A tryptophan sits on a strand of this Bacteroidota acylphosphatase, next to a helix bearing both charged and greasy side chains. That surface is the target for an antibody Fv.

Target sequence: MEHINITISGRVQGVWFRKYTQTQAIKLGIKGFVKNLPDGSVYAEAEAEQPILDRFIAWCYVGSPLSSVKEVKWEQGDVQHFSAFEIR

Starting binder: VH: EVQLVESGGGLVQPGGSLRLSCAASGFDEDFSIMHWVRQAPGKGLEWVAAIVYSGGNTYYADSVKGRFTISADTSKNTAYLQMNSLRAEDTAVYYCSRFTGLLTFGVWGQGTLVTVSS VL: DIQMTQSPSSLSASVGDRVTITCRASQDKLRHFAWYQQKPGKAPKLLIYSTSYLASGVPSRFSGSRSGTDFTLTISSLQPEDFATYYCQQMQPLRLTFGQGTKVEIK

This is the structural model for those sequences.
């Protein structure tokens, strides 16, 4: 069980990014959340085993169909034991 | 079975141009990120460029920025590397590789040799 | 950018030996990490993904581990087909770096 904090920048708000992120997370069995930040980026926290998190990170570079992802940054965080994957 | 085939390598003079192709077949994933990785004779592996097929975002190593352009034709499952202003230090075997959902190069082509020499 | 320092640059070993190859990342953040094997004239072959998971068809004598910024590939009992050059690889962001390589030669 690992925890990652992810920041996704580019044209990523107003393009259904959070909904597509939630759909991918549920498909992969990932718990956590996704939200918009005031600076125009999208922020997520995700918990799963490392290979599952690697698949999620790979998807973040692709993004939603109308998005244009410029950069994905991620780092390890402390496990929070999320029970679902929420849009916040 | 996924296969990658590079083509377009050859001998070119400094300052010249070449276009490499990487034809892919046998996909079973929903998304793809294609990469070029090169290896100079007797040297290690060096990442060169990447393209995300959906959306067309591109990424380059500093050593090739401004000179190389990666592109893709998703209808033909083919990635390209346009190499301009070639230098002797660009001499290498160029591999294409498909990035899997595991953030790794699980599938490699056989390589195509580019020689930049007077 | 994250730099990878791979050591040793080469080693000589006998069949049956335990071999350890290390890559050190320049930063202490958790990273995706992979190991590749390359034989002369061939493309690299994936051995280990996500730090410690064996790729399909890779023998169990190969293992990967991490301690802090040090990532280790271990071959528990070297076989004749294992004489090759080994590369580590990391990715964060979508800029990839390889270690310089380790050539494993017959003693």
């Amino acid at each position: 069980m690992e925890h990652i904090n992810i920041t996704i920048s580019g044209r990523v708000q107003g393009v259904w990014f959070r909904k597509y992120t939630q759909t991918q997370a549920i498909k992969l069995g990932i718990k956590g959340f996704v939200k918009n930040l005031p600076d125009g980026s999208v922020y997520a926290e995700a918990e799963a085993e490392q290979p599952i998190l690697d698949r999620f990170i790979a998807w973040c570079y692709v993004g939603s169909p109308l998005s244009s992802v410029k950069e994905v940054k991620w780092e390890q965080g402390d496990v929070q034991h999320f029970s679902a994957f929420e849009i916040r | 079975e996924v296969q990658l085939v590079e083509s377009g390598g050859g001998l070119v003079q400094p300052g010249g141009s070449l276009r490499l192709s990487c034809a892919a077949s046998g996909f079973d994933e929903d998304f793809s990120i294609m990469h070029w990785v090169r290896q100079a004779p007797g040297k290690g592996l060096e990442w060169v460029a990447a393209i995300v097929y959906s959306g067309g975002n591109t990424y380059y190593a500093d050593s090739v920025k401004g000179r190389f352009t990666i592109s893709a034709d998703t209808s033909k499952n083919t990635a390209y590397l346009q190499m301009n202003s070639l230098r002797a230090e660009d001499t290498a075997v160029y591999y294409c590789s498909r990035f899997t959902g595991l953030l790794t190069f699980g599938v490699w082509g056989q390589g195509t040799l580019v020689t930049v020499s007077s | 950018d994250i730099q990878m320092t791979q050591s040793p640059s080469s080693l000589s070993a006998s069949v049956g030996d335990r071999v350890t190859i290390t890559c050190r990342a320049s930063q202490d953040k958790l990273r995706h990490f992979a190991w590749y094997q390359q034989k002369p004239g061939k493309a690299p072959k994936l051995l280990i993904y996500s730090t410690s998971y064996l790729a399909s068809g890779v023998p169990s004598r190969f293992s990967g581990s991490r301690s802090g910024t040090d990532f280790t590939l271990t071959i528990s009992s070297l076989q004749p087909e294992d004489f090759a050059t080994y590369y580590c690889q990391q990715m964060q962001p979508l800029r990839l770096t390889f270690g310089q390589g380790t050539k494993v030669e017959i003693k």

All structures and binding effects here are computed estimates that await experimental confirmation. H: and L: mark the binder's heavy and light chains, numbered sequentially along each, and unprefixed residues belong to the target. Each trial modifies the template, meaning the best design so far.

## Trial 1: Histidine to arginine

Problem: L:His32, in CDR-L1, packs against Asp54 and hydrogen-bonds to it. If we swap in L:His32Arg, does the binder hold on any differently?

Solution: Not really; predicted binding is about the same, and the template stays. Arginine forms a salt bridge with Asp54 and reaches Gln50 and Trp74, but L:Ser50 slips off Pro51, which may offset the gain.

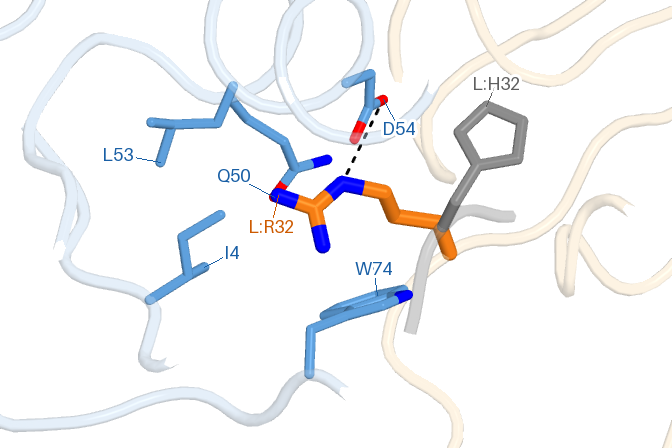
L:His32Arg near Gln50, Asp54 and Trp74, with the old side chain gray, the new one orange and the target blue. Each close-up shows one of several predicted models, with close polar atoms joined by dashes; the description keeps to bonds found in a majority of the models.

## Trial 2: Larger side chains

Problem: H:Asn57 bonds to the Val69 backbone. In CDR-L2, L:Ser50 touches Gln50 and Pro51 and bonds to Asp54, while L:Tyr53 rests on Pro51. Do H:Asn57Trp, L:Ser50Gln and L:Tyr53Trp help or harm?

Solution: They harm predicted binding badly, leaving no reliable pose. Crowding around Pro51 is one possible cause.

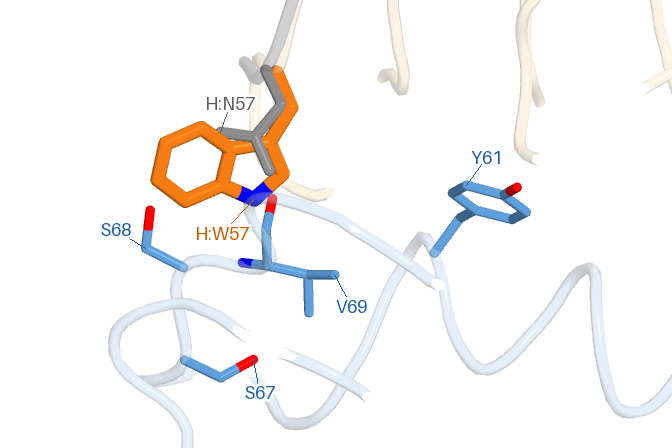
H:Asn57Trp laid onto the template's pose near Ser68 and Val69.

## Trial 3: Moving tyrosines around

Problem: H:Tyr59 grazes Tyr61, Val69 and Lys70, L:Tyr53 lies on Pro51, and L:Pro93 brushes Tyr61 and Val72. Would you expect H:Tyr59Val, L:Tyr53Leu and L:Pro93Tyr to loosen the hold?

Solution: Yes, the modelled hold loosens and the pose becomes uncertain. Aromatic rings often pack well on proline, so losing L:Tyr53 may contribute.

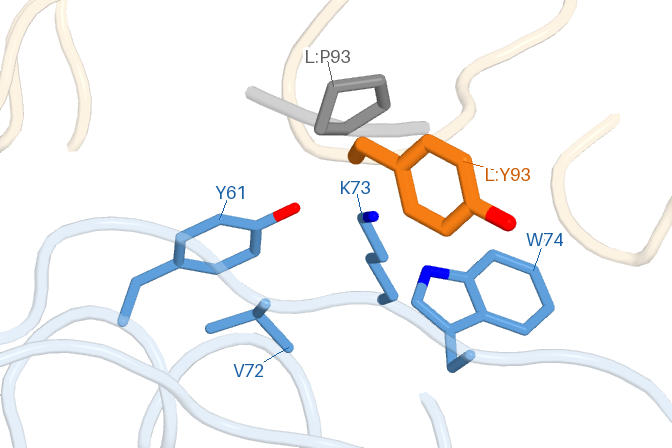
L:Pro93Tyr near Tyr61, Val72 and Trp74.

## Trial 4: Opposite edges

Problem: H:Asn57 bonds to the Val69 backbone, and the framework residue L:Tyr49 touches Pro51. Does the hold change with H:Asn57Tyr and L:Tyr49Thr?

Solution: Not appreciably in the prediction, so the template stays. The new tyrosine lies against Val69 and Lys70, while threonine makes no lasting contact and L:Leu94 loses its bond to Tyr61. Gains and losses may cancel.

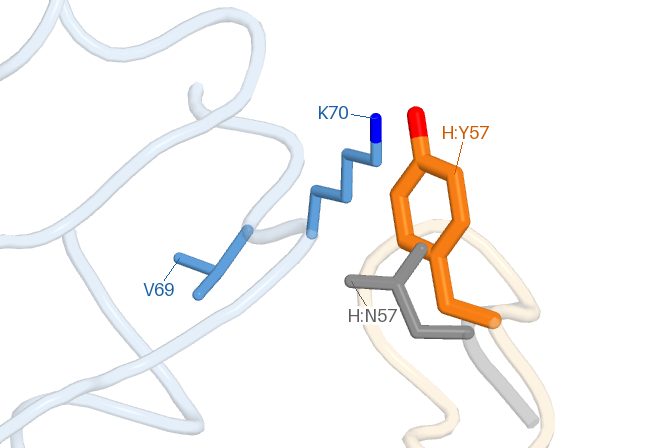
H:Asn57Tyr near Val69 and Lys70, with the old binder laid onto the new pose.

## Trial 5: Heavy-chain loops

Problem: H:Asp30 pairs with Lys27, H:Phe31 covers Ala58 and Val62, and H:Gly101 bonds backbone to backbone with Arg55. Are H:Asp30Thr, H:Phe31Val and H:Gly101Asn helpful or harmful?

Solution: Neither, by the computed estimate, and they are set aside. The salt bridge goes and valine hardly reaches the helix, but asparagine keeps the backbone bond and adds packing on Arg55. The Lys27 pairing appears dispensable.

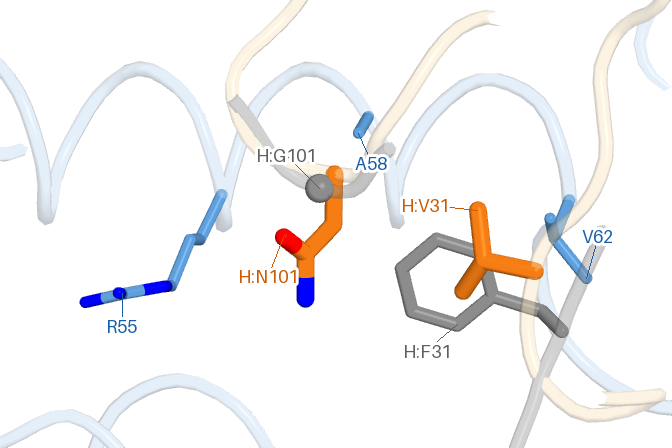
H:Gly101Asn and H:Phe31Val near Arg55, Ala58 and Val62.

## Trial 6: Acid, ring and proline

Problem: H:Asp30 pairs with Lys27, L:Tyr53 meets Pro51, and L:Pro93 skims Tyr61 and Val72. Should H:Asp30Glu, L:Tyr53Ser and L:Pro93Leu loosen the hold?

Solution: Yes, predicted binding weakens, with no dependable pose. Glutamate preserves the charge, so the lost tyrosine ring or the lost rigidity of proline seems a likelier cause.

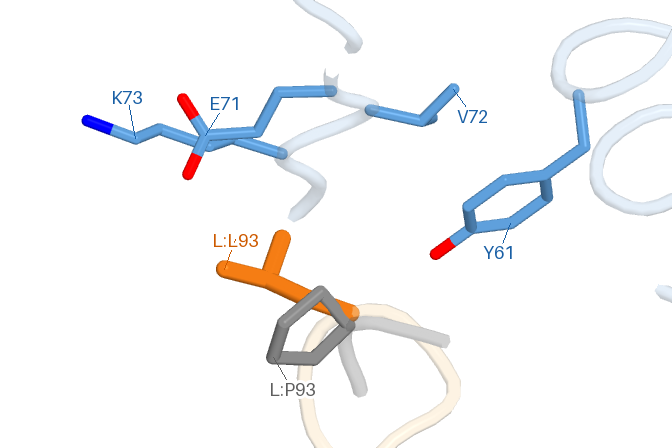
L:Pro93Leu near Tyr61, Val72 and Lys73.

## Trial 7: Shifting a branch

Problem: L:Leu30, in CDR-L1, has no consistent target contact. Does L:Leu30Ile make any difference?

Solution: Little is predicted, and the template stays. Isoleucine also stays clear of the target. Neighboring L:Arg31 picks up Asp54 and Ile57, while H:Leu103 loses Ile57 and L:Met91 loses Tyr61, apparently an even trade.

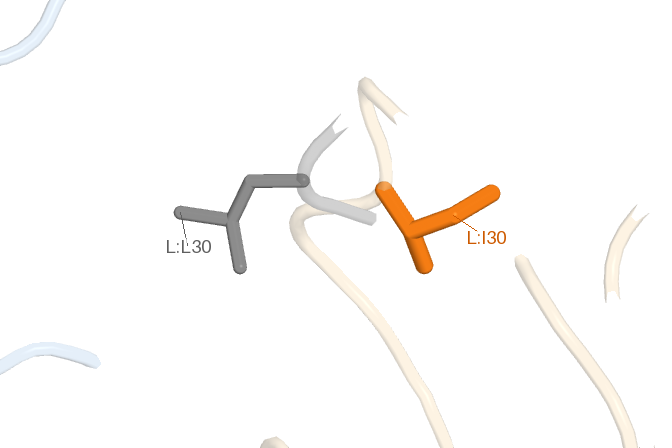
L:Leu30Ile with the old binder laid onto the new pose and no target residue close enough to draw.

## Trial 8: Proline in CDR-H3

Problem: H:Tyr59 lightly touches Tyr61, Val69 and Lys70, and H:Gly101 bonds to the Arg55 backbone. Do H:Tyr59Leu and H:Gly101Pro help or harm?

Solution: Neither, really; predicted binding is level and the template stays. The pose shifts, with leucine out of contact and proline bonding to Arg55 and packing on Trp59. H:Leu103 leaves the helix, perhaps compensated by a new salt bridge from L:Arg31 to Asp54.

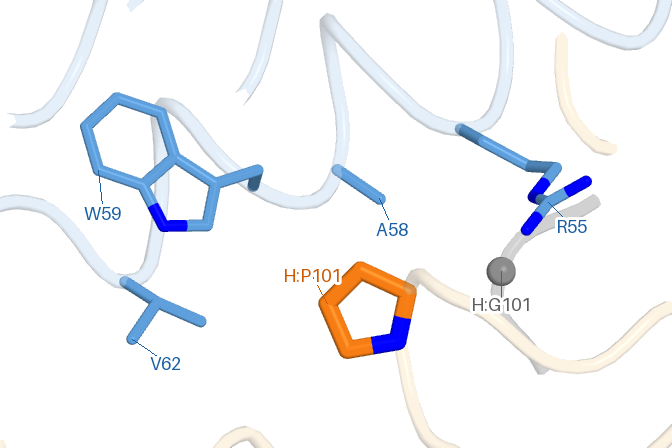
H:Gly101Pro near Arg55, Ala58 and Trp59.

## Trial 9: Against the helix

Problem: H:Leu103 nestles against Asp54, Ile57 and Ala58, H:Tyr59 grazes Tyr61, Val69 and Lys70, and L:Tyr49 touches Pro51. Would H:Tyr59Lys, H:Leu103Phe and L:Tyr49Ala loosen the hold?

Solution: Yes, the computed hold is weaker and the pose unresolved. Other replacements of both tyrosines have been tolerated, hinting that phenylalanine fits poorly here, though it is never tested alone.

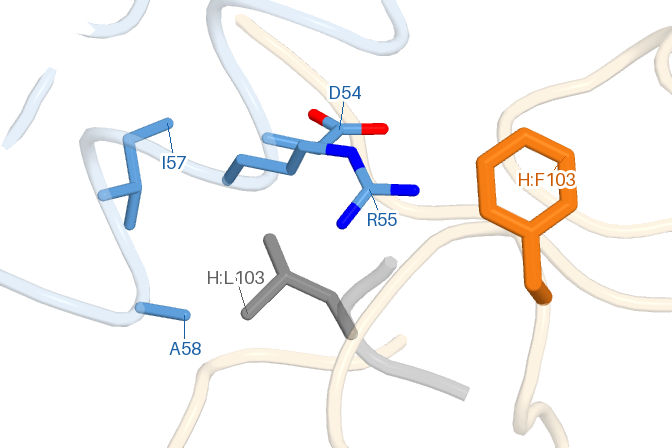
H:Leu103Phe laid onto the template's pose near Asp54, Ile57 and Ala58.

## Trial 10: Relocating a charge

Problem: L:Arg31 just reaches Trp74, and L:Tyr53 rests on Pro51. If we swap in L:Arg31Val and L:Tyr53Arg, does the hold change?

Solution: Yes, the predicted loss is large, and no trustworthy pose emerges. Replacing L:Tyr53 again accompanies a decline, which suggests its ring matters, although losing L:Arg31 could also count.

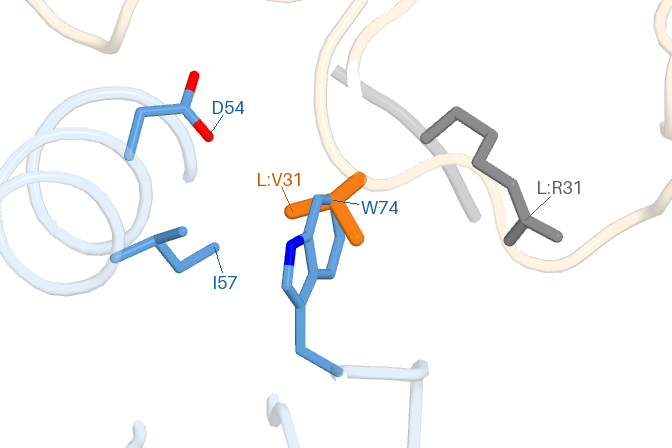
L:Arg31Val laid onto the template's pose near Asp54, Ile57 and Trp74.

## Trial 11: Leucines in the CDR3 loops

Problem: H:Leu102 lies against Pro51 and Arg55, while L:Leu94 packs on Tyr61 and bonds to it through its backbone. Do H:Leu102Tyr and L:Leu94Asp help or harm?

Solution: They help predicted binding greatly, and this becomes the template. Tyrosine keeps the leucine's partners, plausibly offering a broader face to the proline ring and arginine side chain. Aspartate loses contact, but H:Tyr59 settles on Tyr61 and H:Asn57 moves its bond to the Lys70 backbone. Neither replacement can take sole credit.

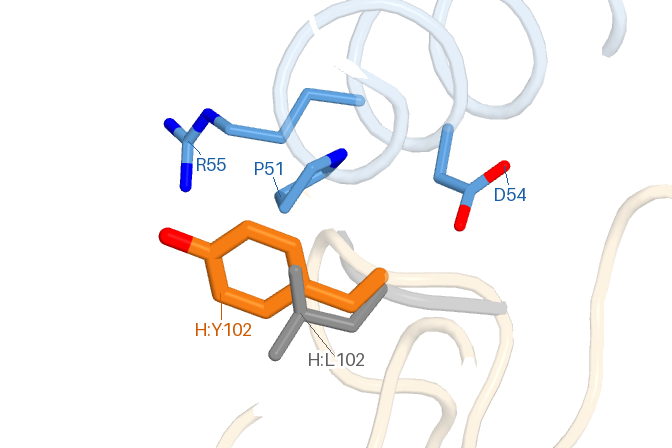
H:Leu102Tyr near Pro51, Asp54 and Arg55.

## Trial 12: Serine to aspartate

Problem: L:Ser50 sits against Gln50 and Pro51 and hydrogen-bonds to Asp54. Would you expect L:Ser50Asp to loosen the hold?

Solution: Yes, sharply, in the prediction. Aspartate still touches Gln50 but puts a negative charge beside Asp54, probably turning a hydrogen bond into repulsion. H:Tyr102 also loses its packing on Arg55.

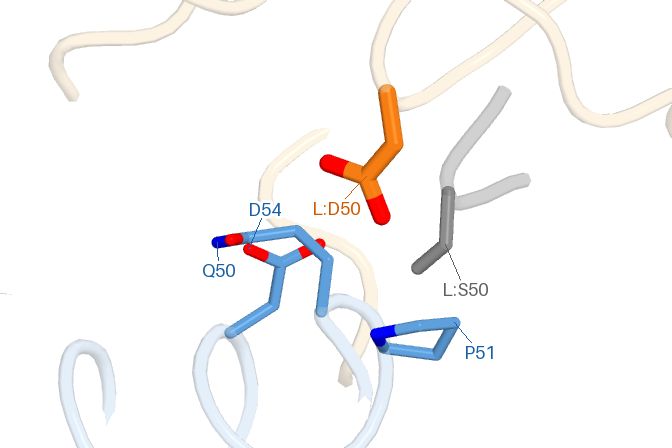
L:Ser50Asp near Gln50, Pro51 and Asp54.

## Trial 13: Hydroxyls in CDR-H2

Problem: H:Gly55 has no regular contact, and H:Asn57 packs on Lys70 and bonds to its backbone. With H:Gly55Ser and H:Asn57Thr, does the binder hold on differently?

Solution: Yes, it is predicted to hold better, and both replacements enter the template. Serine brushes Ser68, Val69 and Lys70, while threonine bonds to the Val69 backbone and still touches Lys70. Small polar groups may suit this exposed stretch of backbone, although H:Gly101 loses its bond to Arg55.

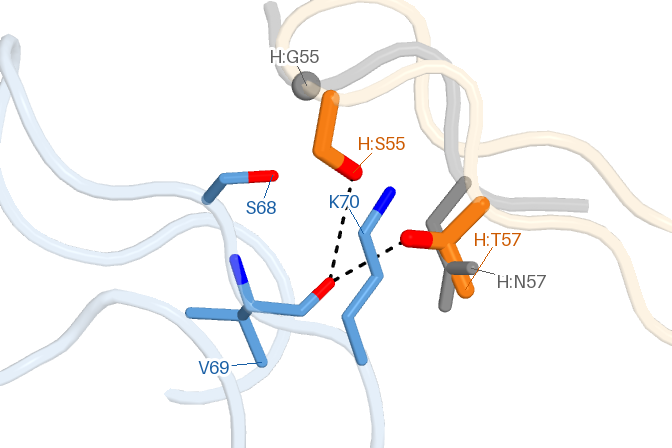
H:Asn57Thr and H:Gly55Ser near Ser68, Val69 and Lys70.

## Trial 14: Both CDR1 loops

Problem: H:Ile33 touches Tyr61, H:Thr57 meets Val69 and Lys70, and L:His32 bonds to Asp54 and touches Trp74. Do H:Ile33Tyr, H:Thr57Asn and L:His32Arg help or harm?

Solution: They help predicted binding, giving a new template. Tyrosine spans Ala58, Tyr61 and Val62 and bonds to the Ala58 backbone, while the restored asparagine bonds to the Lys70 backbone. Arginine forms salt bridges with Glu2 and Asp54, bonds to Gln76, and lies along Gln50, Ile57 and Trp74. It made little difference in trial 1, so any benefit probably depends on its surroundings.

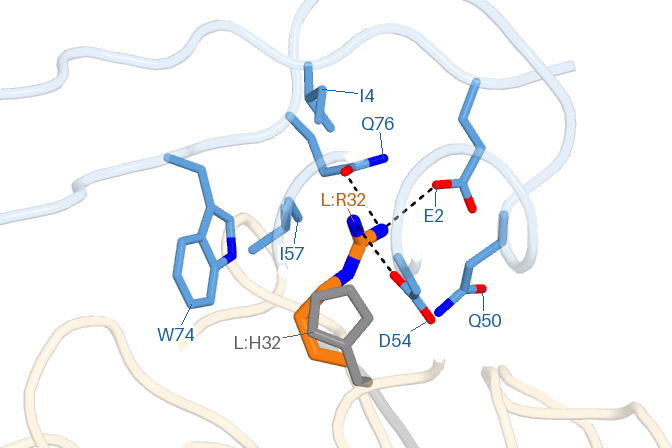
L:His32Arg near Glu2, Asp54, Ile57, Trp74 and Gln76.

## Trial 15: Exchanging polar and greasy

Problem: H:Leu103 packs against Asp54, Ile57 and Ala58, and L:Thr51 bonds to Gln50. Would H:Leu103Asp and L:Thr51Met loosen the hold?

Solution: Yes, modelled binding falls steeply, without a credible pose. Aspartate would bring charge to a greasy patch next to Asp54, and methionine lacks threonine's bonding hydroxyl. Either could be responsible.

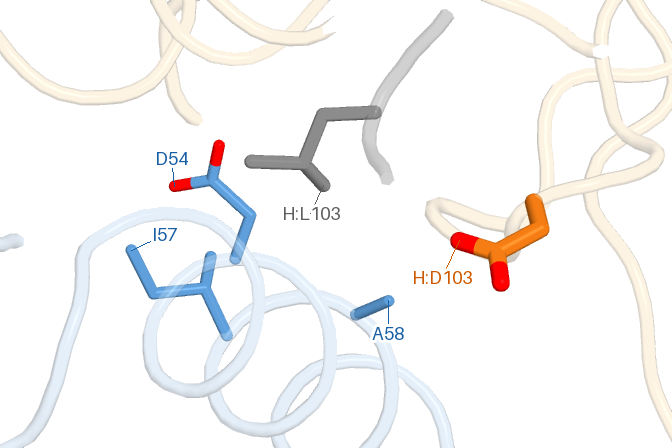
H:Leu103Asp laid onto the template's pose near Asp54, Ile57 and Ala58.

## Trial 16: Amides and an acid

Problem: H:Tyr33 covers Ala58, Tyr61 and Val62, L:Ser50 bonds to Asp54, and L:Tyr53 lies on Pro51. Does the hold change with H:Tyr33Asn, L:Ser50Asn and L:Tyr53Asp?

Solution: Yes, the binder is predicted to lose much of its hold, and its placement is uncertain. Short polar side chains probably cannot supply the packing those rings provide.

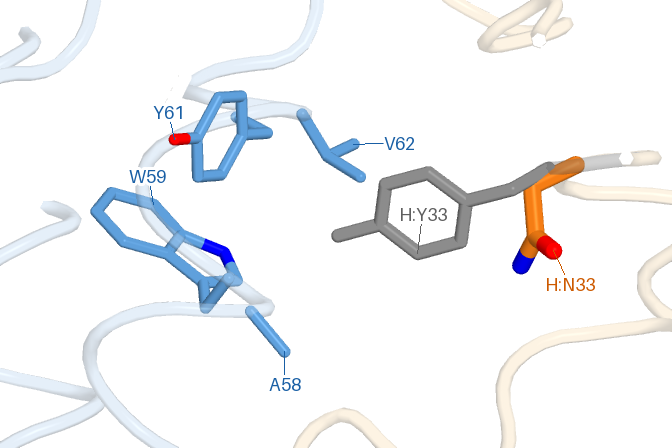
H:Tyr33Asn laid onto the template's pose near Ala58, Tyr61 and Val62.

## Trial 17: Across the interface

Problem: H:Ser55 skims Val69, H:Gly101 bonds to Arg55, and L:Arg32 pairs with Glu2 and Asp54. Do H:Ser55Asp, H:Gly101Ser and L:Arg32Ile help or harm?

Solution: They do large harm to predicted binding. Aspartate gains a bond to the Val69 backbone, but serine loses the Arg55 bond. Isoleucine retains packing on Asp54 and Trp74 without the salt bridges, and CDR-L1 lets go of Gln76. Losing a polar partner for Asp54 is a plausible contributor.

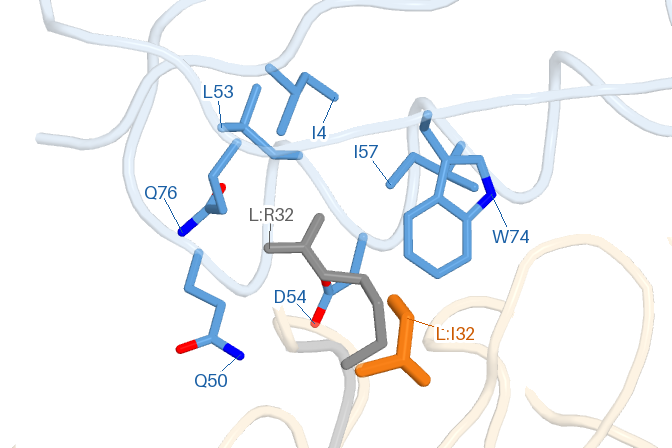
L:Arg32Ile near Asp54, Ile57, Trp74 and Gln76.

## Trial 18: Leucine to valine

Problem: L:Leu96, in CDR-L3, makes no sustained target contact. Would you expect L:Leu96Val to loosen the hold?

Solution: No, the predicted hold tightens, and valine joins the template. It makes no steady contact either, and H:Asn57 loses its bond to Lys70, so the contacts do not explain the gain.

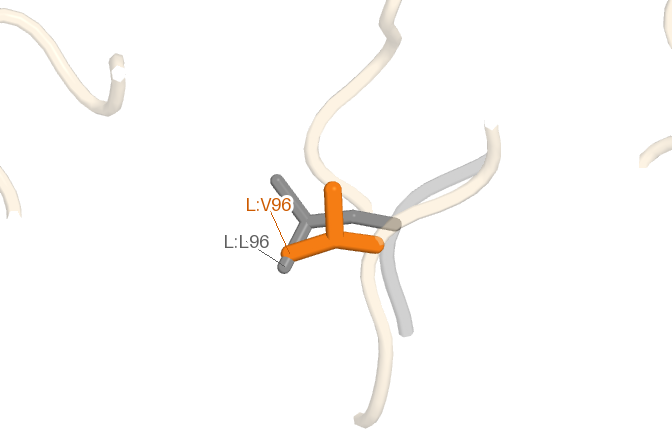
L:Leu96Val, with no target residue close enough to draw.

## The resulting design

The best design carries H:Ile33Tyr, H:Gly55Ser, H:Leu102Tyr, L:His32Arg, L:Leu94Asp and L:Leu96Val. It is predicted to bind far better than the start, with a confidently modelled interface.

Final binder: VH: EVQLVESGGGLVQPGGSLRLSCAASGFDEDFSYMHWVRQAPGKGLEWVAAIVYSSGNTYYADSVKGRFTISADTSKNTAYLQMNSLRAEDTAVYYCSRFTGYLTFGVWGQGTLVTVSS VL: DIQMTQSPSSLSASVGDRVTITCRASQDKLRRFAWYQQKPGKAPKLLIYSTSYLASGVPSRFSGSRSGTDFTLTISSLQPEDFATYYCQQMQPDRVTFGQGTKVEIK

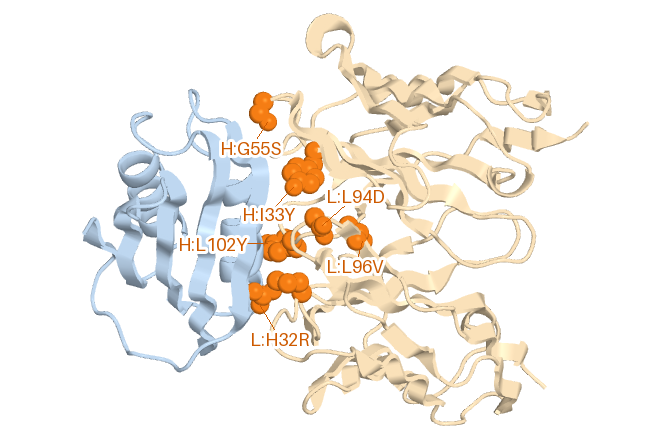
The whole final complex, with the target pale blue, the binder pale orange and side chains that differ from the start as orange spheres.

## What this target wants

Around Asp54, the predictions favor hydrogen-bond donors and positive charge: a small serine at L:50 and, in the final setting, an arginine at L:32 that also reaches Glu2, Ile57 and Trp74. Nearby, L:Thr51 bonds to Gln50 and L:Lys29 pairs with Glu75.

Along the helix, they favor aromatic and greasy surfaces. H:Tyr102 covers Pro51 and Arg55, L:Tyr53 also meets Pro51, H:Leu103 fits against Ile57 and Ala58, and H:Tyr33 and H:Tyr59 flank Tyr61. Near Val69 and Lys70, small polar residues at H:55 and H:57 do well, with H:57 bonding to the target's backbone.

The clearest thing to avoid is an acid at L:50, beside Asp54. The predictions also disfavor designs that replace L:Tyr53 or H:Leu103, or put isoleucine at L:32, though those replacements always come with others. Finally, a position without steady target contact can still matter, as the predicted preference for valine at L:96 shows.